# Reshaping a nanobody against an Oceanobacillus phosphatase-domain protein

The target is a phosphotyrosine protein phosphatase I domain-containing protein from Oceanobacillus, possibly just one domain of it. The site brings together its N-terminal region, its C-terminal helix and tail, and neighbouring strands and loops.

Target sequence: MNVLFVCTGNTCRSPMAEALLKQRAPAEMHVKSCGITAMPGAPASRQTTEVLRRQGIEINHQASPISQELVQWADLILTMTASHKEMVWAKYPEERKKIYTLKEFALHADIQIWNELEKVYTELEEKRKRCLEQLDAEVDPIKQNQLLYEACHEELETIHCLKSQLVHSDIADPFGGPAAYYLETKQEIETCLNQWLSPEE

Starting nanobody: EVQLVESGGGLVKPGGSLRLSCAASGFTISSSLLFWFRQAPGKEREFVSAISPAGRTIYADSVKGRFTISRDNAKNSLYLQMNSLRAEDTAVYYCVTYQRKGGTYSDYWGQGTLVTVSS

The predicted pose of the binder on its target:
């Protein structure tokens, strides 16, 4: 089974999640991480590396941007935040059913809201396709965007309302904070991974 | 002792349906991560489906929309409903669980059940 973690830069949260899952996973589970705006080859942050090293985990991380190849490779995509999930959903609409936040997937966080959002995003994509099929290819881009917005405004308003109800879907961003924030983020990720892989018995 | 026993494999025609069962003992299925894997002759093991303790289901792209994973907590059993079967679904199907003992994670495999899709 192929698991892909996603954050913004692929230097803090998603490399941490990758390393923690690799330590726990069976041999048939393969793990990668990426970032929505990752600078290729960037190392993991020093504090991420340090928090993992104190647990006996050594990493040699090189940041990777999200790509179609990585998305197709994954059987499961786990994002660190609701915003990450939405960006990946928007870019890869055919893959939505394998994309979750880590907390949604492991803890059932905000599950009813996410189910409604998936329905509305599906409706939005169908409307956009129909509108684009009816538009002349020579219509100027500004006018085209205005027509698409007007046709889809109900779905966009519903998405905005549902997004405002998401309260439990995010792994805290430690970036720019003290070492204690990185430890708290690690512990939060570990709680999700332990709940997902096997509760203690 | 953790044990997994698959059943329900057999010969089926293309387009047919088959339901695999996995009887679990030595652990509680409702609190475990559970998998179906398959291995065709001369090929590597392939992920088919998973179900998490929270009831989240995951499918490989090759089976999505045709296969359904489920569990029955009262019977301590895992199921795979296979519809619209194709020749490429021919494989030995394995039930797999992932267990933690003393801080170490281990996977446990059943012996497998053969599914043959042929006219």
């Amino acid at each position: 089974m192929n698991v892909l973690f996603v954050c913004t830069g692929n230097t803090c949260r998603s490399p941490m999640a990758e390393a923690l899952l690799k330590q726990r996973a069976p041999a048939e589970m393969h793990v990668k991480s990426c970032g929505i705006t990752a600078m290729p080859g960037a190392p993991a942050s020093r504090q991420t590396t340090e928090v993992l090293r104190r647990q006996g985990i050594e990493i040699n991380h090189q940041a990777s941007p999200i790509s179609q190849e990585l998305v197709q490779w994954a059987d499961l995509i786990l994002t660190m935040t609701a915003s990450h999930k939405e960006m990946v959903w928007a870019k890869y609409p055919e893959e939505r059913k394998k994309i979750y936040t880590l907390k949604e997937f492991a803890l059932h966080a905000d599950i009813q809201i996410w189910n409604e959002l998936e329905k509305v995003y599906t409706e939005l994509e169908e409307k956009r396709k129909r509108c684009l099929e009816q538009l002349d290819a020579e219509v100027d881009p500004i006018k085209q965007n205005q027509l698409l917005y007007e046709a889809c405004h109900e779905e966009l308003e519903t998405i905005h309302c549902l997004k405002s109800q998401l309260v439990h879907s995010d792994i805290a961003d430690p970036f720019g904070g003290p070492a204690a924030y990185y430890l708290e983020t690690k512990q939060e990720i570990e709680t999700c991974l332990n709940q997902w892989l096997s509760p203690e018995e | 002792e953790v044990q997994l026993v698959e059943s329900g494999g057999g010969l089926v025609k293309p387009g047919g349906s088959l339901r695999l069962s996995c009887a679990a003992s030595g652990f509680t299925i409702s609190s475990s991560l559970l998998f179906w894997f398959r291995q065709a002759p001369g090929k590597e093991r392939e992920f088919v489906s998973a179900i998490s303790p929270a009831g989240r289901t995951i499918y490989a792209d090759s089976v999505k929309g045709r296969f359904t994973i489920s569990r029955d907590n009262a019977k301590n059993s895992l199921y795979l409903q296979m519809n619209s079967l194709r020749a490429e679904d021919t494989a030995v199907y394995y039930c797999v669980t992932y267990q933690r003992k003393g801080g170490t994670y281990s996977d446990y495999w059943g012996q497998g059940t053969l599914v043959t899709v042929s006219s």

All structures and outcomes here are computed rather than measured, so real binding may differ. Residues are numbered sequentially along each chain, not by an antibody scheme.

Initially, the binder's framework meets target Met1, Glu28 and Asp75, CDR2 lies against target Tyr100, Phe105 and His108, and CDR3 reaches target Arg24, Pro26 and Asn194. Each mutant is compared with the reference, the best design so far.

## Gln99→Leu + Tyr105→Trp

What happens when CDR3 gains both a leucine and a larger aromatic ring?

Result: Predicted binding is about the same, and the starting design remains the reference. Binder position 99 has no stable target partner before or after. Trp105 stays against target Arg24, trading the tyrosine's hydrogen bond with target Asn194 for one with the Arg24 backbone. Binder Tyr98 loses its own bond to that backbone and its contact with target Leu197.

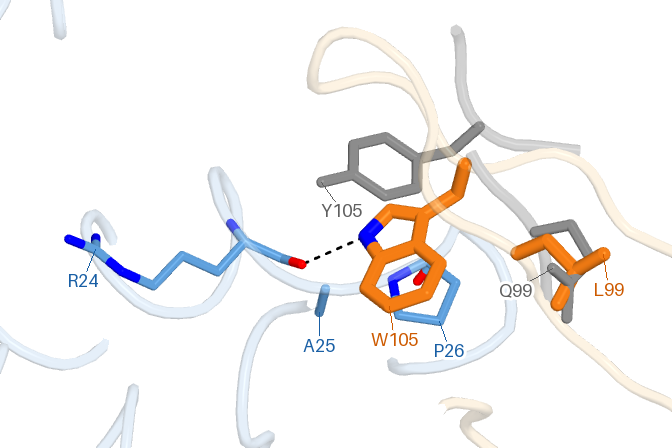
Gln99→Leu + Tyr105→Trp, with the old binder overlaid on the new pose, shows old side chains in gray, new ones in orange and target Arg24, Ala25 and Pro26 in blue. Dashes in these pictures mark polar contacts in a single prediction; the discussion ignores those that don't recur across predictions.

## Leu33→Trp

How does tryptophan fare in place of this CDR1 leucine?

Result: It is predicted to weaken binding greatly and is dropped. Leu33 only grazes target Met29, Trp196 and Leu197, and the mutant cannot be placed reliably. The bulky ring may need more room than this spot offers.

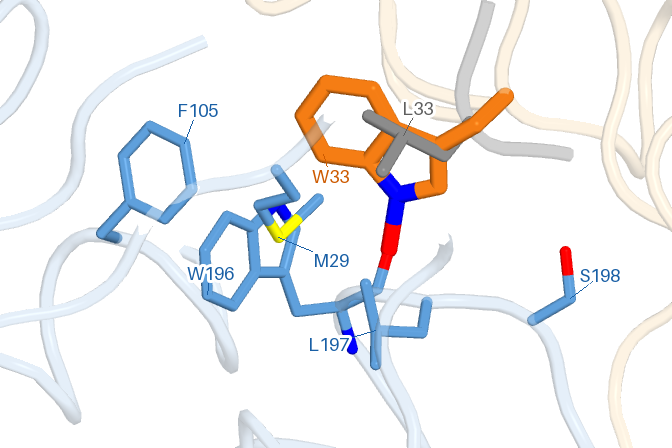
Leu33→Trp is shown with target Met29, Phe105, Trp196 and Leu197.

## Leu33→Phe + Arg100→Lys

What about phenylalanine there, together with lysine in CDR3?

Result: The pair is predicted to weaken binding, so the reference stands. Binder Leu33 lies lightly against the target, and binder Arg100 just brushes target Asn194 and Ser198. The mutant's pose is uncertain. Poor tolerance of rings at position 33 would fit both mutants there, but the lysine could also contribute.

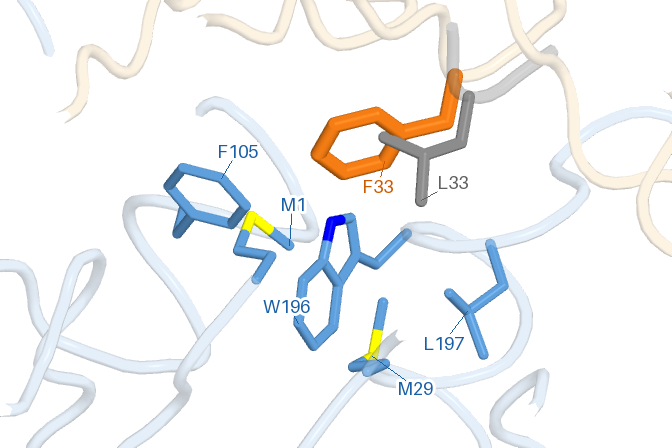
Leu33→Phe appears beside target Met1, Met29, Phe105, Trp196 and Leu197.

## Tyr105→Leu

What follows from making this CDR3 aromatic residue aliphatic?

Result: Little change in binding is predicted, and tyrosine stays. Leucine gives up the contact with target Arg24 and the hydrogen bond to target Asn194, while binder Tyr98 loses its links to target Arg24's backbone and Leu197. New nonpolar packing against target Pro26 may compensate.

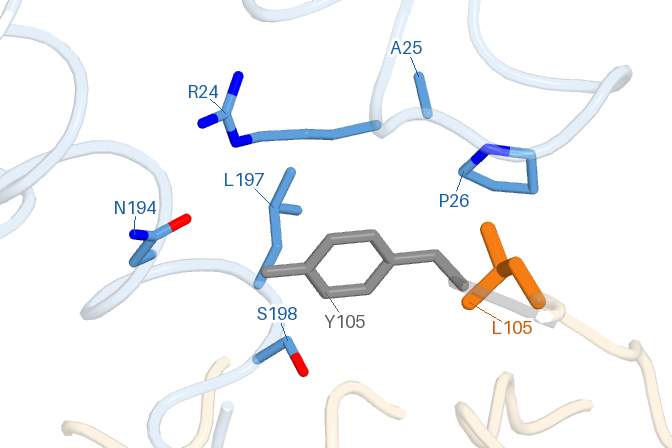
Tyr105→Leu is drawn with target Arg24, Pro26, Asn194 and Leu197.

## Tyr105→Trp

What does tryptophan do here without Gln99→Leu?

Result: Alone, it is predicted to weaken binding and is not kept. No dependable pose shows what replaces the tyrosine's contacts with target Arg24 and Asn194. Comparison with the first mutant suggests that binder Leu99 offsets the cost, though the contacts do not explain how.

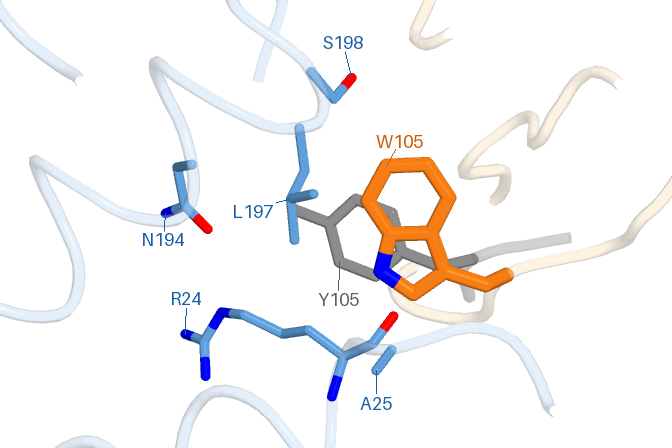
Tyr105→Trp is shown near target Arg24, Asn194 and Leu197.

## Ser52→Tyr

How does CDR2 respond when a small serine becomes tyrosine?

Result: A large weakening of binding is predicted, and serine stays. Ser52 makes only glancing contact with target Trp196, and the mutant has no trustworthy placement. Crowding by the much larger ring is a plausible cause.

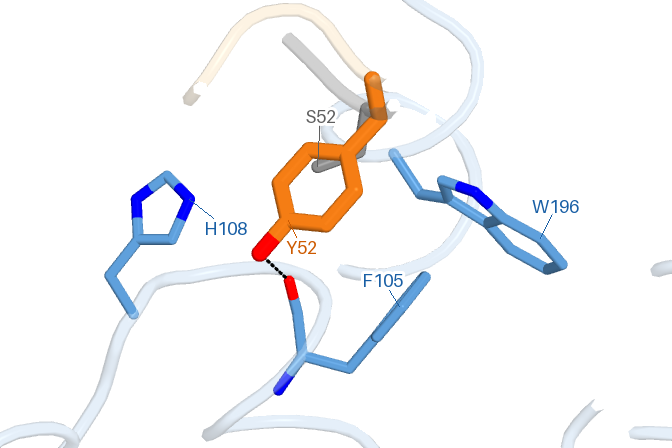
Ser52→Tyr appears with target Phe105, His108 and Trp196.

## Arg56→Ala

What if this CDR2 arginine is cut back to a methyl group?

Result: Binding is predicted to hold roughly steady, leaving the reference in place. Arginine lies against target Tyr100, Phe105 and His108, whereas alanine reaches only Phe105. Binder Tyr98 also loses its bond to target Arg24 and its contact with Leu197. Arginine's length and charge apparently bring little net benefit here.

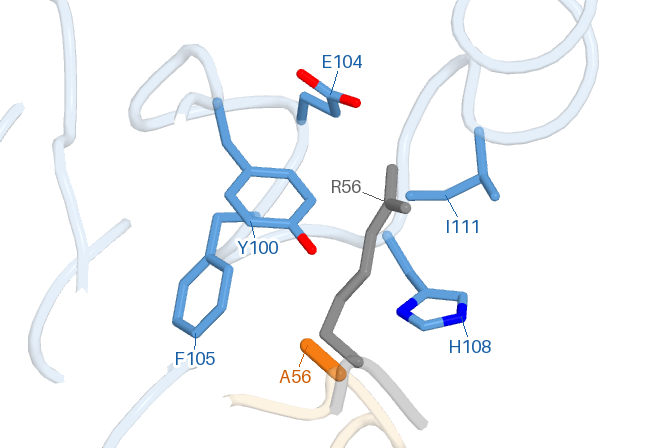
Arg56→Ala is drawn with target Tyr100, Phe105 and His108.

## Gln99→Arg

What does a positive charge do at this CDR3 position?

Result: It is predicted to strengthen binding, and this mutant becomes the reference. Glutamine has no lasting target contact, but the longer arginine rests against target Glu201 and forms a salt bridge with it. The backbones of binder Gly102 and Gly103 also gain hydrogen bonds to target Glu200.

Engaging the acidic tail seems to outweigh losing binder Pro53's contact with target Pro199 and binder Tyr98's bond to the target Arg24 backbone.

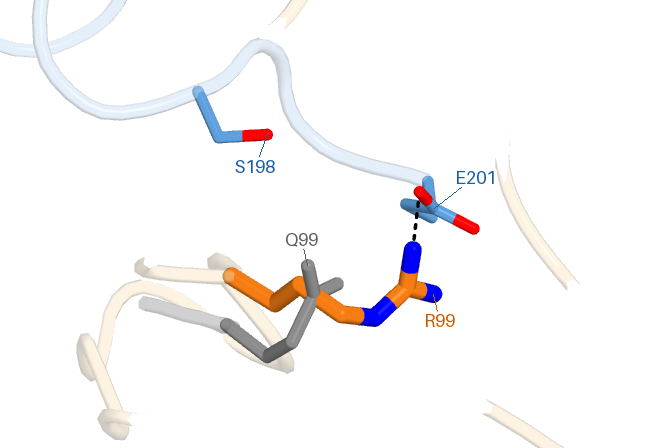
Gln99→Arg is shown beside target Ser198 and Glu201.

## Pro53→Thr

Does exchanging CDR2's rigid proline for threonine matter?

Result: Predicted binding hardly moves, and proline is retained. Proline skims target Trp196, and threonine is similarly peripheral at target Gln195, Trp196 and Ser198. Binder Arg56 gains a hydrogen bond to the target Glu104 backbone while binder Leu33 loses packing with target Trp196, perhaps an even trade.

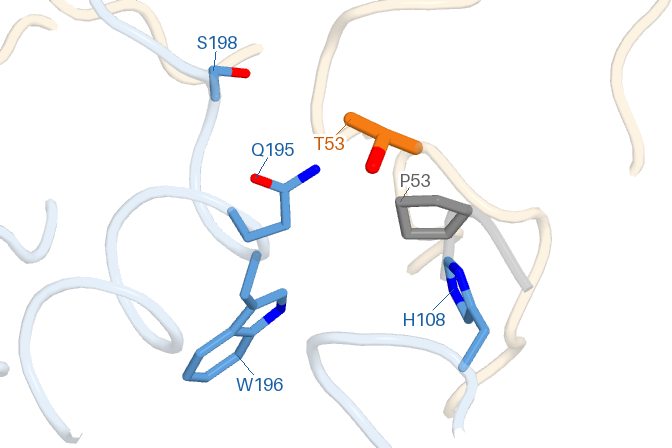
Pro53→Thr appears with target His108, Gln195, Trp196 and Ser198.

## Arg56→Tyr

How does an aromatic ring compare with arginine in CDR2?

Result: The two are predicted to bind about equally, so the reference holds. In this background both contact target Tyr100, Glu104, Phe105 and Ile111. Tyrosine replaces the salt bridge to Glu104 with a hydrogen bond to its backbone, and the shared footprint may explain the tie.

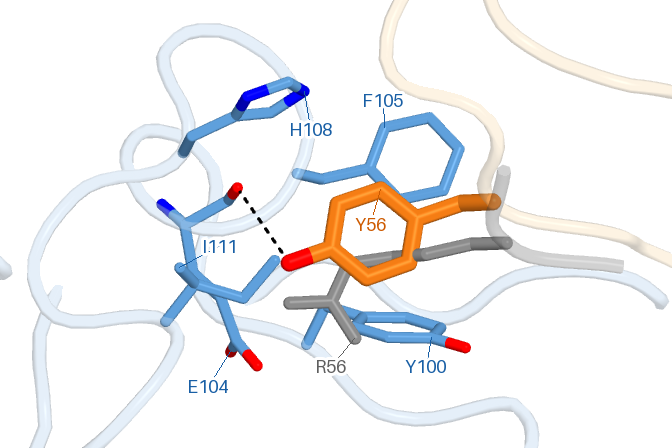
Arg56→Tyr is drawn among target Tyr100, Glu104, Phe105 and Ile111.

## Tyr105→Phe

What happens when this CDR3 tyrosine loses only its hydroxyl?

Result: The substitution is predicted to weaken binding and is discarded. The ring keeps target Arg24 but loses target Leu197, and binder Gly103 no longer bonds to target Glu200. The hydroxyl may help seat the ring in this background, although leucine's earlier tolerance shows it is not always needed.

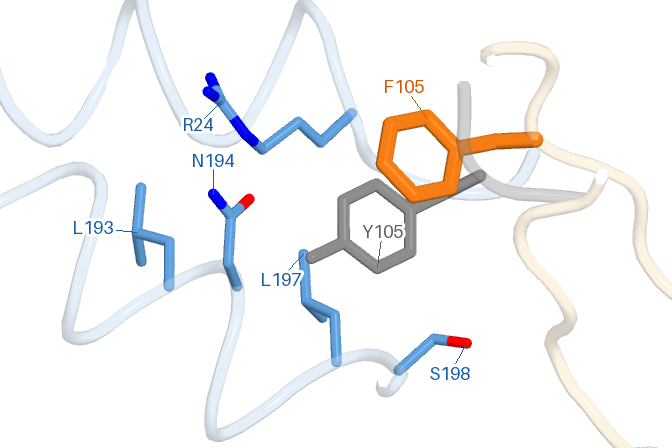
Tyr105→Phe is shown with target Arg24, Leu193, Asn194 and Leu197.

## Ala54→Gln

What comes of a longer, polar side chain at this CDR2 position?

Result: No clear shift in binding is predicted, and alanine stays. Glutamine still touches target His108 but loses the backbone hydrogen bond to it. Elsewhere, binder Arg56 gains a bond to the target Glu104 backbone and binder Gly102 loses its bond to target Glu200. These changes appear to cancel.

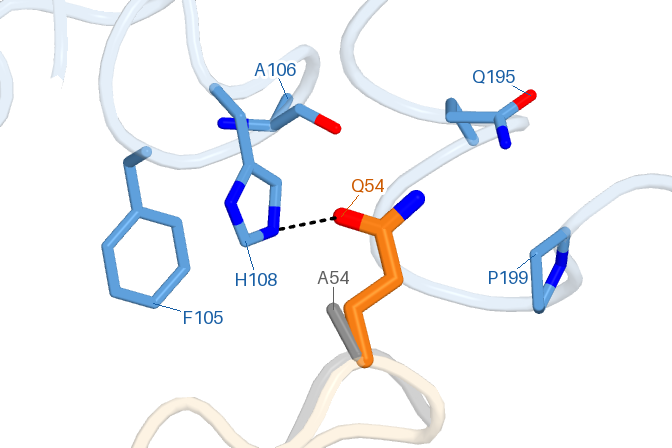
Ala54→Gln, with the old binder overlaid on the new pose, appears near target Phe105, His108, Gln195 and Pro199.

## Ser32→Tyr + Ala54→Gly

What if CDR1 gains a ring while CDR2 loses a methyl group?

Result: Together they are predicted to strengthen binding, and both enter the reference. Unlike serine, which has no regular target partner, Tyr32 lies against target Pro199 and hydrogen-bonds to target Glu201. Binder Arg100 also reaches Pro199. Gly54 keeps the backbone bond to target His108 without alanine's packing. Aromatic rings pair well with proline, but neither substitution is tested alone, so neither can take the credit.

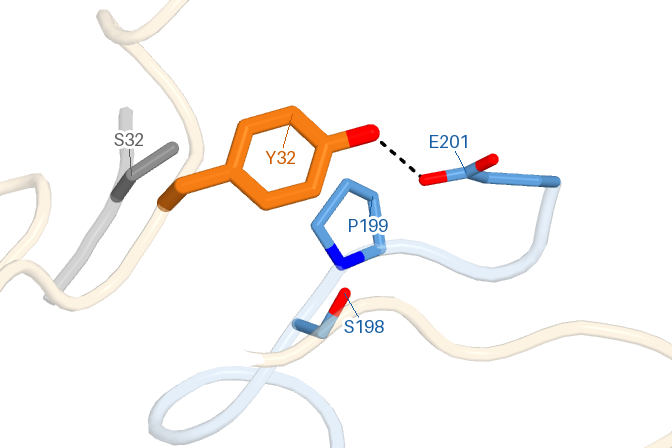
Ser32→Tyr is drawn with target Ser198, Pro199 and Glu201.

## Arg56→Ile

How does a branched, nonpolar side chain fare at this CDR2 position?

Result: Isoleucine is predicted to strengthen binding and is carried forward. It keeps target Tyr100 and Phe105 while giving up target Glu104, salt bridge included. Since alanine and tyrosine make little difference in earlier backgrounds, removing charge seems insufficient. A medium-sized hydrophobic group may fit these target rings better.

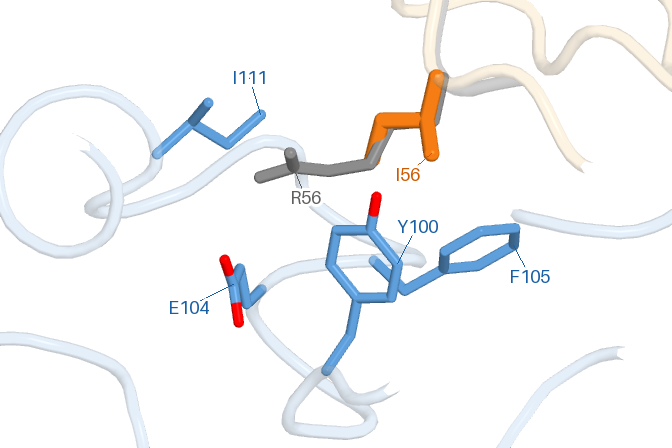
Arg56→Ile appears beside target Tyr100, Glu104, Phe105 and Ile111.

## Gly103→Leu

What happens when a flexible CDR3 glycine becomes leucine?

Result: Binding is predicted to strengthen, making this mutant the reference. The backbone bond to target Glu200 disappears, and leucine only brushes target Gln23 and Arg24. Elsewhere, binder Leu33 moves from target Trp196 to Phe105 and forms a backbone-to-backbone hydrogen bond with target Leu197, while binder Phe35 gains target Met29.

Hydrogen bonds from binder Tyr32 to target Glu201 and from binder Gly54 to target His108 are lost. The benefit is probably indirect, with an altered loop letting the hydrophobic surfaces settle together.

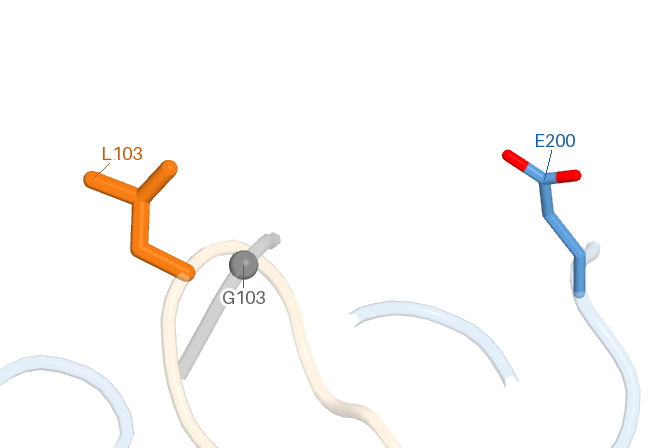
Gly103→Leu is shown with target Glu200.

## The final design and what the target wants

The best design overall carries Ser32→Tyr + Ala54→Gly + Arg56→Ile + Gln99→Arg + Gly103→Leu. It is predicted to bind far more strongly than the start, with a confidently modelled interface.

Final sequence: EVQLVESGGGLVKPGGSLRLSCAASGFTISSYLLFWFRQAPGKEREFVSAISPGGITIYADSVKGRFTISRDNAKNSLYLQMNSLRAEDTAVYYCVTYRRKGLTYSDYWGQGTLVTVSS

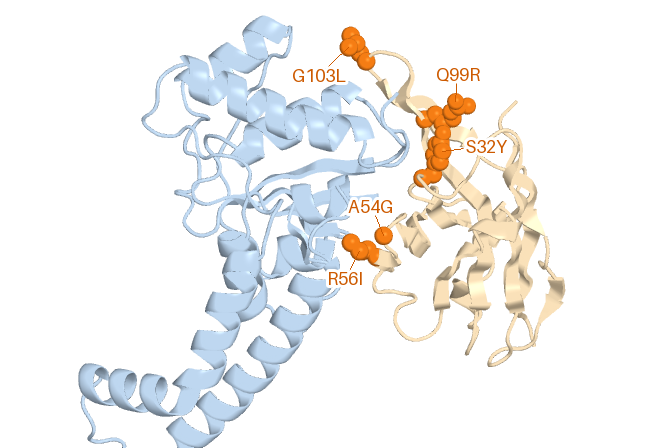
The final complex shows the target in pale blue and the binder in pale orange, with side chains that differ from the start as orange spheres.

The predictions favor a hydrophobic centre. Binder Leu33, Ile56 and Ile58 meet target Phe105, binder Phe35 and Tyr98 cover target Met29 and Leu197, and framework aromatics lie against target Met1 and Glu28. They also favor keeping binder Tyr105, which ends up against target Arg24, Pro26, Trp196 and Leu197 and hydrogen-bonds to the backbone at the end of the target's last helix.

Toward the edge, they favor binder Tyr32 against target Pro199, paired with glycine at 54, along with arginine at 99 and leucine at 103. Bonds to the target's acidic tail accompany earlier gains but do not persist in the final interface, so they seem less essential than packing. The substitutions to avoid, by these predictions, are bulky rings at binder positions 33 and 52, and phenylalanine or tryptophan alone in place of binder Tyr105.